Researcher: The target is a nuclear transport factor 2 family protein from Bacteroidota: MKNTILSLLLILPLLAAGQNTDDLYNTLRAQDSLLFDVGFNTCDVEIFERLVADDFEFYHDQSGITPDKASFIKGTREGLCKLDYQPIRQLDAGSLKVFPLKNNGVLYGALQTGSHRFYAKKGDEPLVLTSSALFDHLWMLEDGEWKLKRVISYAHVPAWK

The starting design is a 63-residue minibinder: SLKEKLKKMFQMAPMFRPDFFWMMLFSGDDGDDDKKKKEMRKMANEMIELMFELQKELEKEEQ

Modelled complex:
């Protein structure tokens, strides 16, 4: 009579198998959260030191090129983190995609794409949307760790339109 | 005056998009860039403050 109990017992092995087939997506989604929810949204520059590759480059469709990791870290510490308003990045729900990069069947990186919105935060006031954009993030697998190597930020739309 | 604030925003928009201010703060000049960074932060804070003022005025008009 209790078909629901039997169904739960049968589901447990399938959930474990399903977890394994989605491991790359979940890993790179966690990297996105570390980069933005932990790093960007809290101005935790130390997380950028760990996540960003030594040969990092950042390409922005309106502000040009950040040519290296040191410039990115300096700009974050001395610019972003000294504003009177807290910057907030929100990933658009359902937009994140992850594409493995392999050579002869060996995983060496991943392309991570999506869309996101940026807000300014002032105390308890409602957030103010400042822009939205598309992004392509190139993650490289370096000695068992995922490092952010390239950022392309493009198709920016200002919030006031 | 909401119209005046919107007009000021349009006059600033070709050069001072909010996302552009965020990204300009990442790409400062290497040499004598402390003064430039302080000016860019001041401009960013002023633009963002204007956006908060406009949001408050728009909310009042919807009441």
């Amino acid at each position: 009579m209790k078909n629901t109990i039997l169904s739960l017992l049968l589901i447990l092995p399938l959930l474990a198998a399903g977890q394994n087939t989605d491991d790359l997506y979940n890993t790179l989604r966690a990297q996105d959260s570390l980069l933005f929810d932990v790093g960007f949204n809290t101005c935790d520059v130390e997380i950028f030191e760990r996540l960003v590759a030594d040969d990092f480059e950042f390409y922005h469709d309106q502000s040009g090129i950040t040519p290296d990791k040191a410039s990115f870290i300096k700009g974050t510490r001395e610019g972003l983190c000294k504003l009177d308003y807290q910057p907030i990045r929100q990933l658009d729900a359902g937009s994140l995609k992850v594409f493995p990069l392999k050579n002869n069947g060996v995983l060496y990186g991943a392309l991570q794409t999506g869309s996101h919105r940026f807000y300014a935060k002032k105390g308890d006031e409602p957030l103010v949307l400042t822009s939205s954009a598309l992004f392509d993030h190139l993650w490289m697998l370096e000695d068992g760790e995922w490092k952010l190597k390239r950022v392309i930020s493009y198709a920016h739309v200002p919030a006031w339109k | 005056s909401l119209k005046e604030k919107l007009k000021k925003m349009f006059q600033m928009a070709p050069m001072f998009r909010p996302d552009f201010f965020w990204m300009m703060l990442f790409s400062g000049d290497d040499g004598d860039d402390d003064k430039k960074k302080k000016e860019m932060r001041k401009m960013a804070n002023e633009m963002i403050e204007l956006m908060f003022e406009l949001q408050k005025e728009l909310e009042k008009e919807e009441q």

Where does it sit?

Modeller: Its first helix rests on target Trp160, its second meets a hydrophobic patch including target Phe58, Phe72 and Leu80, and its third runs past target Leu83, Tyr85 and Val128. All structures and outcomes here come from prediction rather than measurement.

Researcher: What do S27A, A44D and E49P do?

Modeller: Predicted affinity falls sharply, and the binder has no reliable placement. A44D puts a charge beside target Leu83, while E49P removes bonds to target Tyr85 and Lys122 and may break the third helix. Either could be responsible.

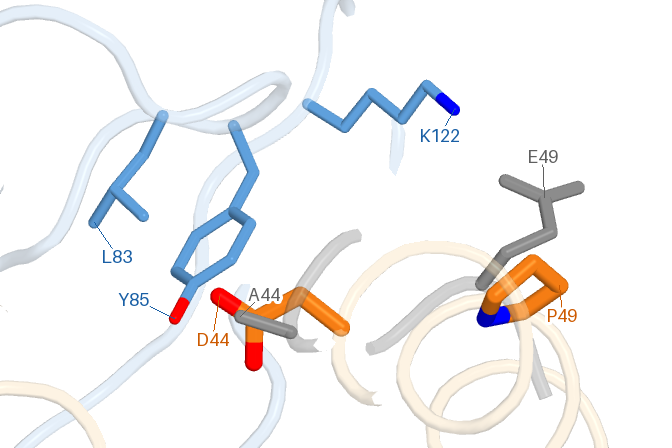
A44D and E49P near target Leu83, Tyr85 and Lys122, with old side chains gray, new ones orange and target residues blue. Here and below, any dashes link polar atoms that lie close in one sampled model; the text goes by what most predictions agree on, which may be fewer bonds.

Researcher: And M9E, L25E and F52Y?

Modeller: This design ranks far worse, with its position uncertain. Charges replace nonpolar contacts with target Trp160 and Gly79, and tyrosine's hydroxyl may fit poorly where binder Phe52 lay between target Tyr85 and Val128.

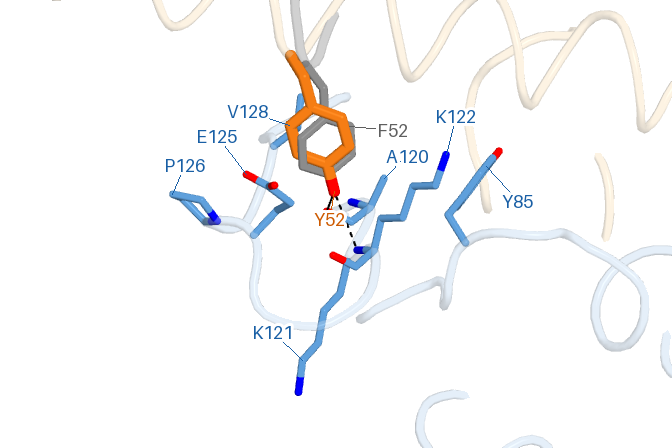
F52Y among target Tyr85, Lys122 and Val128.

Researcher: What about F10Q, L25M and F26K?

Modeller: The ranking holds about level, so the start is retained. Binder Gln10 loses target Trp160, and Lys26 leaves the hydrophobic patch to hydrogen-bond with the backbone of target Ile65. Binder Met25 takes over target Phe72 and Thr76, perhaps compensating.

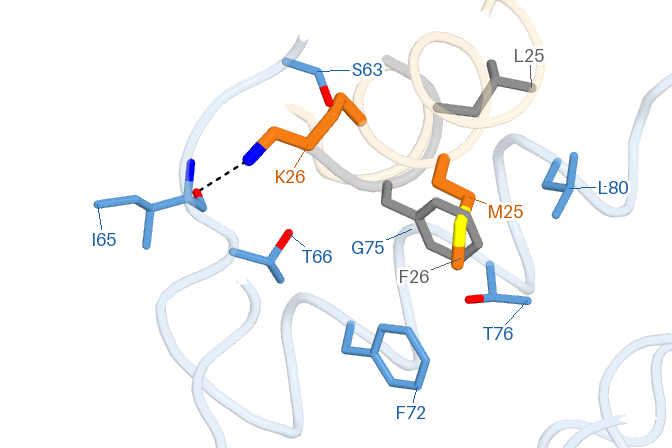
L25M and F26K near target Ile65, Phe72 and Thr76.

Researcher: How do D33N and E49R fare?

Modeller: Predicted affinity is essentially unchanged, and neither is kept. Binder position 33 makes no lasting contact either way. Arg49 gives up the hydrogen bond to target Tyr85 and the salt bridge to Lys122, suggesting both are dispensable.

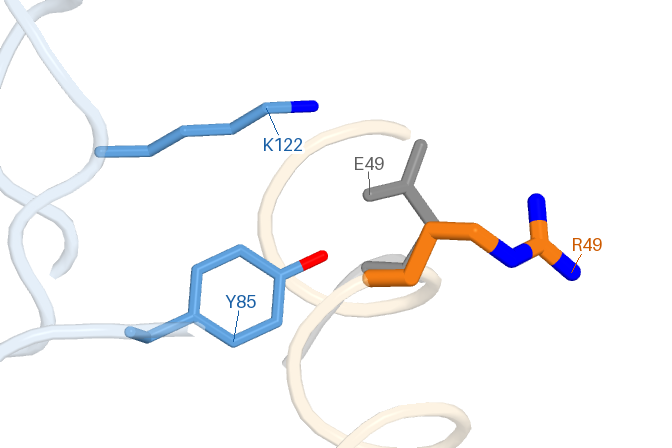
E49R beside target Tyr85 and Lys122.

Researcher: And L25N with N45Y?

Modeller: The calculation strongly disfavors them and settles on no clear arrangement. Binder Asn45 hydrogen-bonded to target Asp84, including its backbone, which bulky tyrosine probably cannot reproduce. L25N also turns a nonpolar contact polar.

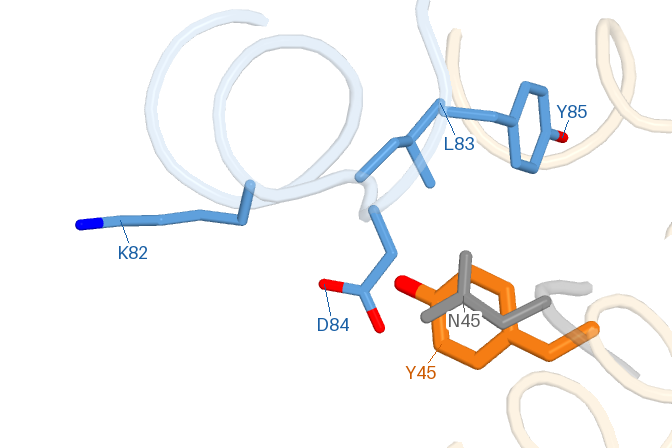
N45Y near target Asp84 and Tyr85.

Researcher: What happens with F20W, L25P and I48V?

Modeller: The design ranks about the same and is not adopted. The binder shifts: Trp20 leans more fully on target Gln62 and Ser63, and Val48 adds target Ala120, while Pro25 only grazes the target. Gains and losses may cancel.

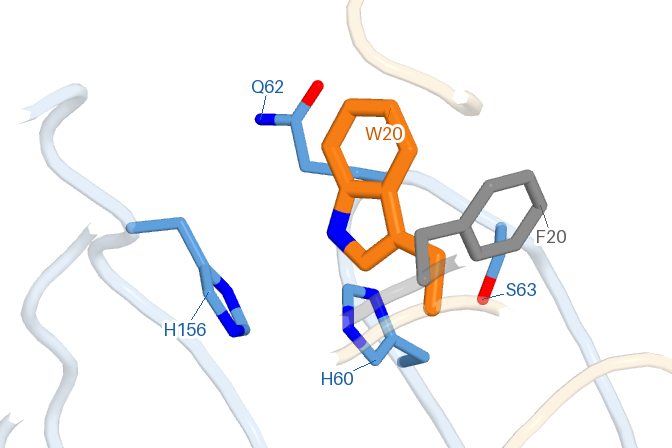
F20W near target Gln62 and Ser63, with the old binder overlaid on the new pose.

Researcher: And P18A, D19E and F52M?

Modeller: They are predicted to weaken binding, and the new contacts are unresolved. The binder's original loop residues met target Thr130, Ser131 and His156. Reshaping that loop or losing the flat ring of binder Phe52 could matter.

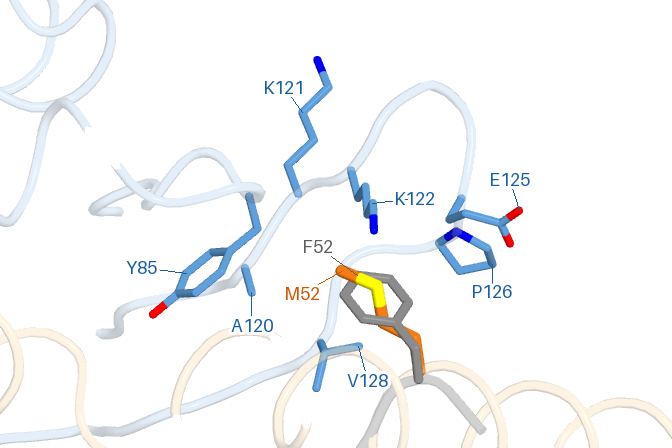
F52M among target Tyr85, Ala120 and Val128.

Researcher: What if D19E comes with D33L and R41K?

Modeller: That ranks worse, without a dependable structure. Binder Arg41 hydrogen-bonded to the backbone of target Glu78, which lysine may reach less well. Both designs containing D19E lose ground, but neither isolates it.

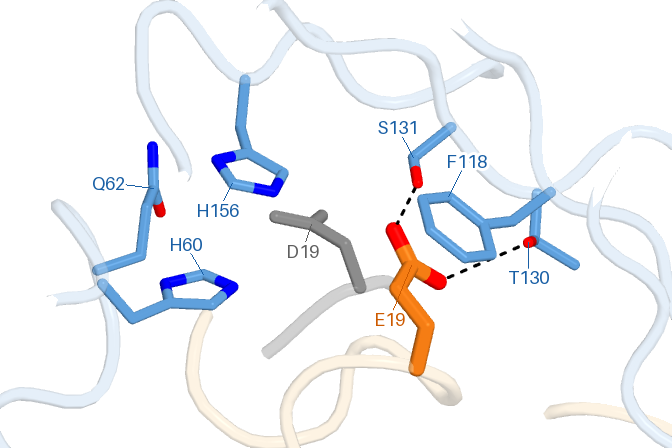
D19E near target Ser131 and His156.

Researcher: How about M23L, M51Q and F52K?

Modeller: The modelled interaction gets weaker. Binder Leu23 loses target Phe58, and Gln51 trades target Thr130 for Trp160. Binder Lys52 gains a hydrogen bond to target Tyr85 and a salt bridge to Glu125, but these may not repay the loss of broad aromatic packing.

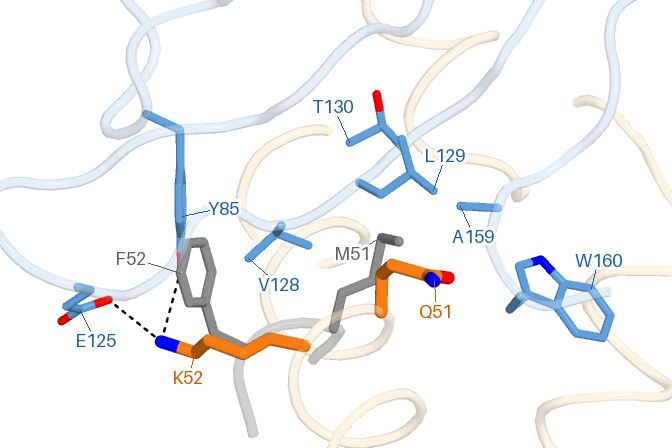
F52K and M51Q near target Tyr85, Glu125 and Trp160.

Researcher: And R41P with N45H?

Modeller: Predicted affinity drops steeply, and no trustworthy placement emerges. Proline probably distorts the binder's third helix, while histidine may miss asparagine's hydrogen bonds to target Asp84.

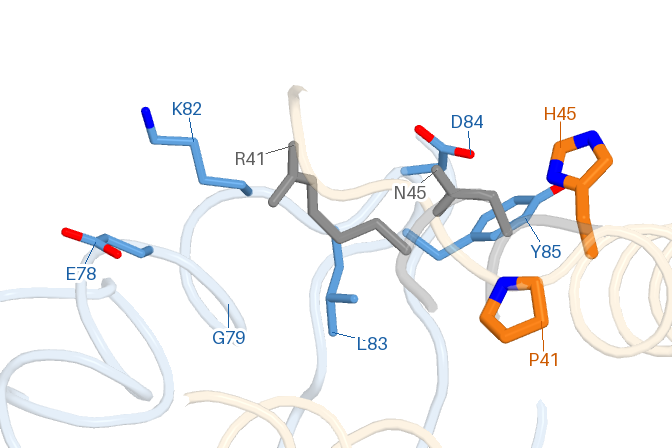
N45H and R41P near target Glu78, Leu83 and Asp84.

Researcher: What do F20Q and N45V give?

Modeller: A much worse ranking, with the geometry again uncertain. Binder Phe20 only brushed the target, so suspicion falls on N45V, whose side chain cannot hydrogen-bond to target Asp84. The start remains the best design so far.

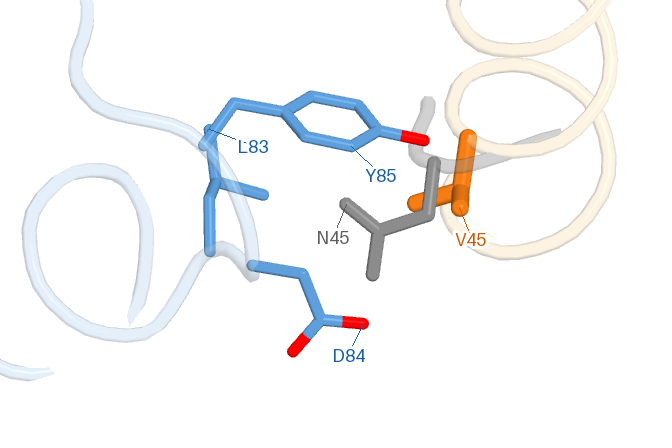
N45V beside target Leu83, Asp84 and Tyr85.

Researcher: And F10K, D29A and A44I?

Modeller: Predicted affinity rises, making this the best design so far. Binder Ile44 sits against target Leu83, which alanine hardly reached, and Ala29 meets target Ser71, while Lys10 loses target Trp160. The binder also resettles, bringing its Phe21 onto target Phe118 and its Met24 onto target Leu83. Added hydrophobic contact plausibly helps, though no single substitution can be credited.

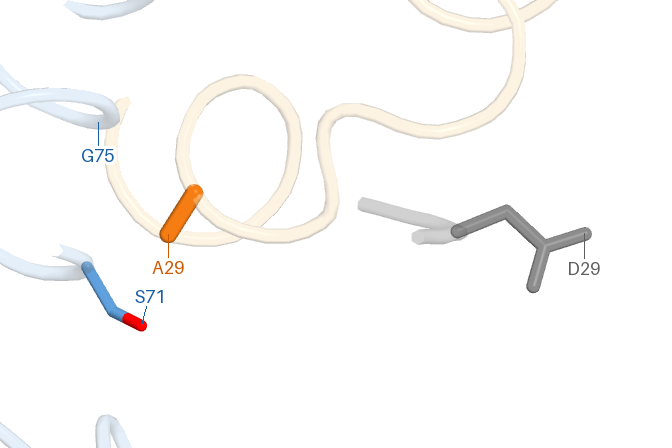
D29A near target Ser71 and Gly75, with the old binder overlaid on the new pose.

Researcher: On that design, what do P18V, W22G and L54I do?

Modeller: The calculation favors them, and all three carry forward. Binder Val18 makes a backbone hydrogen bond to target Gln62, where proline made one to target Ser131. Binder Ile54 stays off the interface. In the resettled binder, Trp22 lay among target aromatics including Phe36, Phe40 and Phe58, and glycine gives that up. The contacts do not explain the gain.

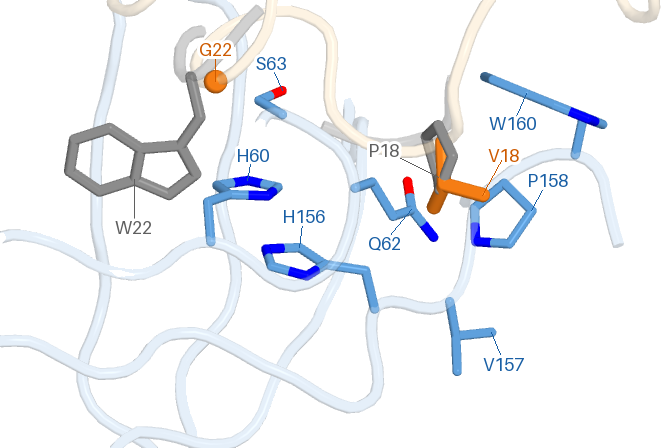
P18V and W22G near target His60, Gln62 and His156.

Researcher: What about F20I, F52Q and Q55E?

Modeller: They rank worse than the best design so far. Binder Ile20 loses target Trp160, Gln52 keeps only target Glu125 and Val128, and Glu55 loses the hydrogen bond to the backbone of target Pro126. Any of these losses could contribute.

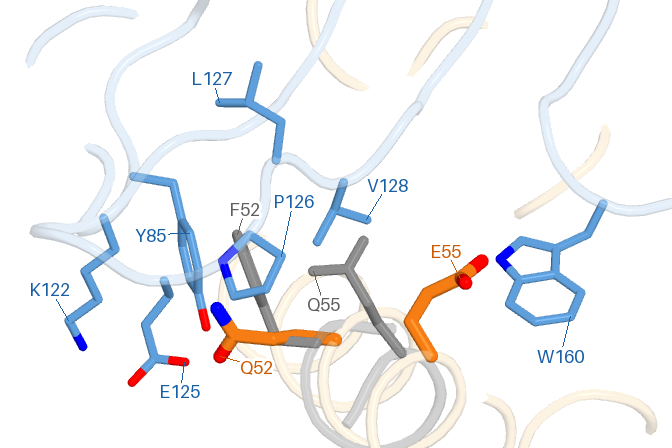
F52Q and Q55E near target Glu125, Pro126 and Val128.

Researcher: And F20L, F21L and M47S?

Modeller: Predicted binding weakens, so they are dropped. Binder Phe21 filled a pocket lined by target Leu80, Leu83, Phe118 and Ala120, where leucine reaches only Phe118. Underfilling it is a plausible cause, though binder Ser47 also loses target Trp160.

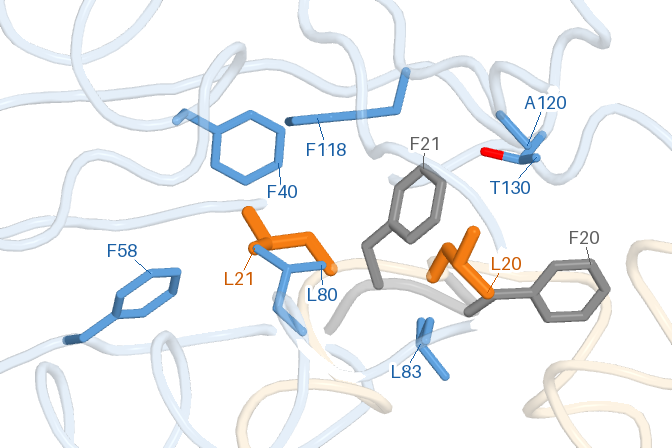
F21L and F20L near target Leu80, Phe118 and Thr130.

Researcher: How do M23A and F26K fare?

Modeller: The modelled interaction gets stronger, and both are kept. Binder position 23 just skims target Ser63 either way. Lys26 retains target Ser63 and Ile65 but loses others, including Phe58 and His60. Elsewhere, binder Asp19 gains a backbone hydrogen bond to target Gln62, and Phe21 reaches target Thr130. Smaller or more flexible side chains may let the helix settle, but F26K also appeared in a neutral design, so its own role is unclear.

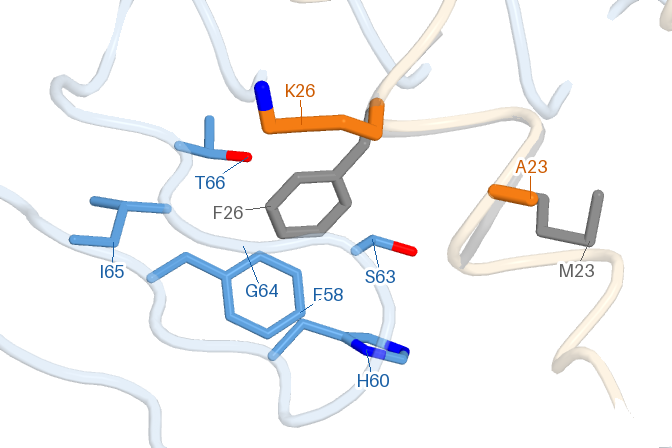
F26K and M23A near target His60, Ser63 and Ile65.

Researcher: Which design is best overall?

Modeller: The one carrying F10K, P18V, W22G, M23A, F26K, D29A, A44I and L54I. It ranks far better than the start, with a confidently predicted interface: SLKEKLKKMKQMAPMFRVDFFGAMLKSGADGDDDKKKKEMRKMINEMIELMFEIQKELEKEEQ

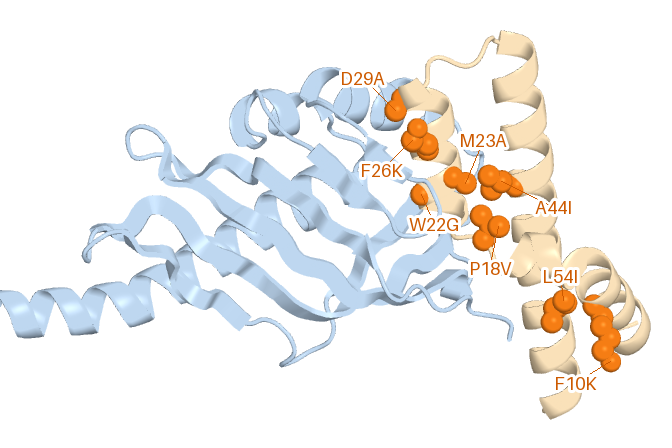
The final complex, with the target pale blue, the binder pale orange and side chains that differ from the start as orange spheres.

Researcher: What does this target want from a binder?

Modeller: Substitutions came in groups, so the preferences are inferred. The predictions favor two binder phenylalanines: Phe21 in the pocket around target Phe118, and Phe52 between target Tyr85 and Val128. They also favor binder Asn45 for hydrogen bonding to target Asp84, and nonpolar side chains at binder positions 24, 25, 44 and 48 to cover target Leu80, Leu83 and Tyr85. The best design keeps Asp19, bonded to target His60 and His156, and has small residues at binder positions 22 and 23, while the salt bridge from binder Glu49 appears optional. The predictions argue against replacing binder Phe21, Asn45 or Phe52, putting proline in the third helix, or placing acidic residues at binder positions 25 and 44.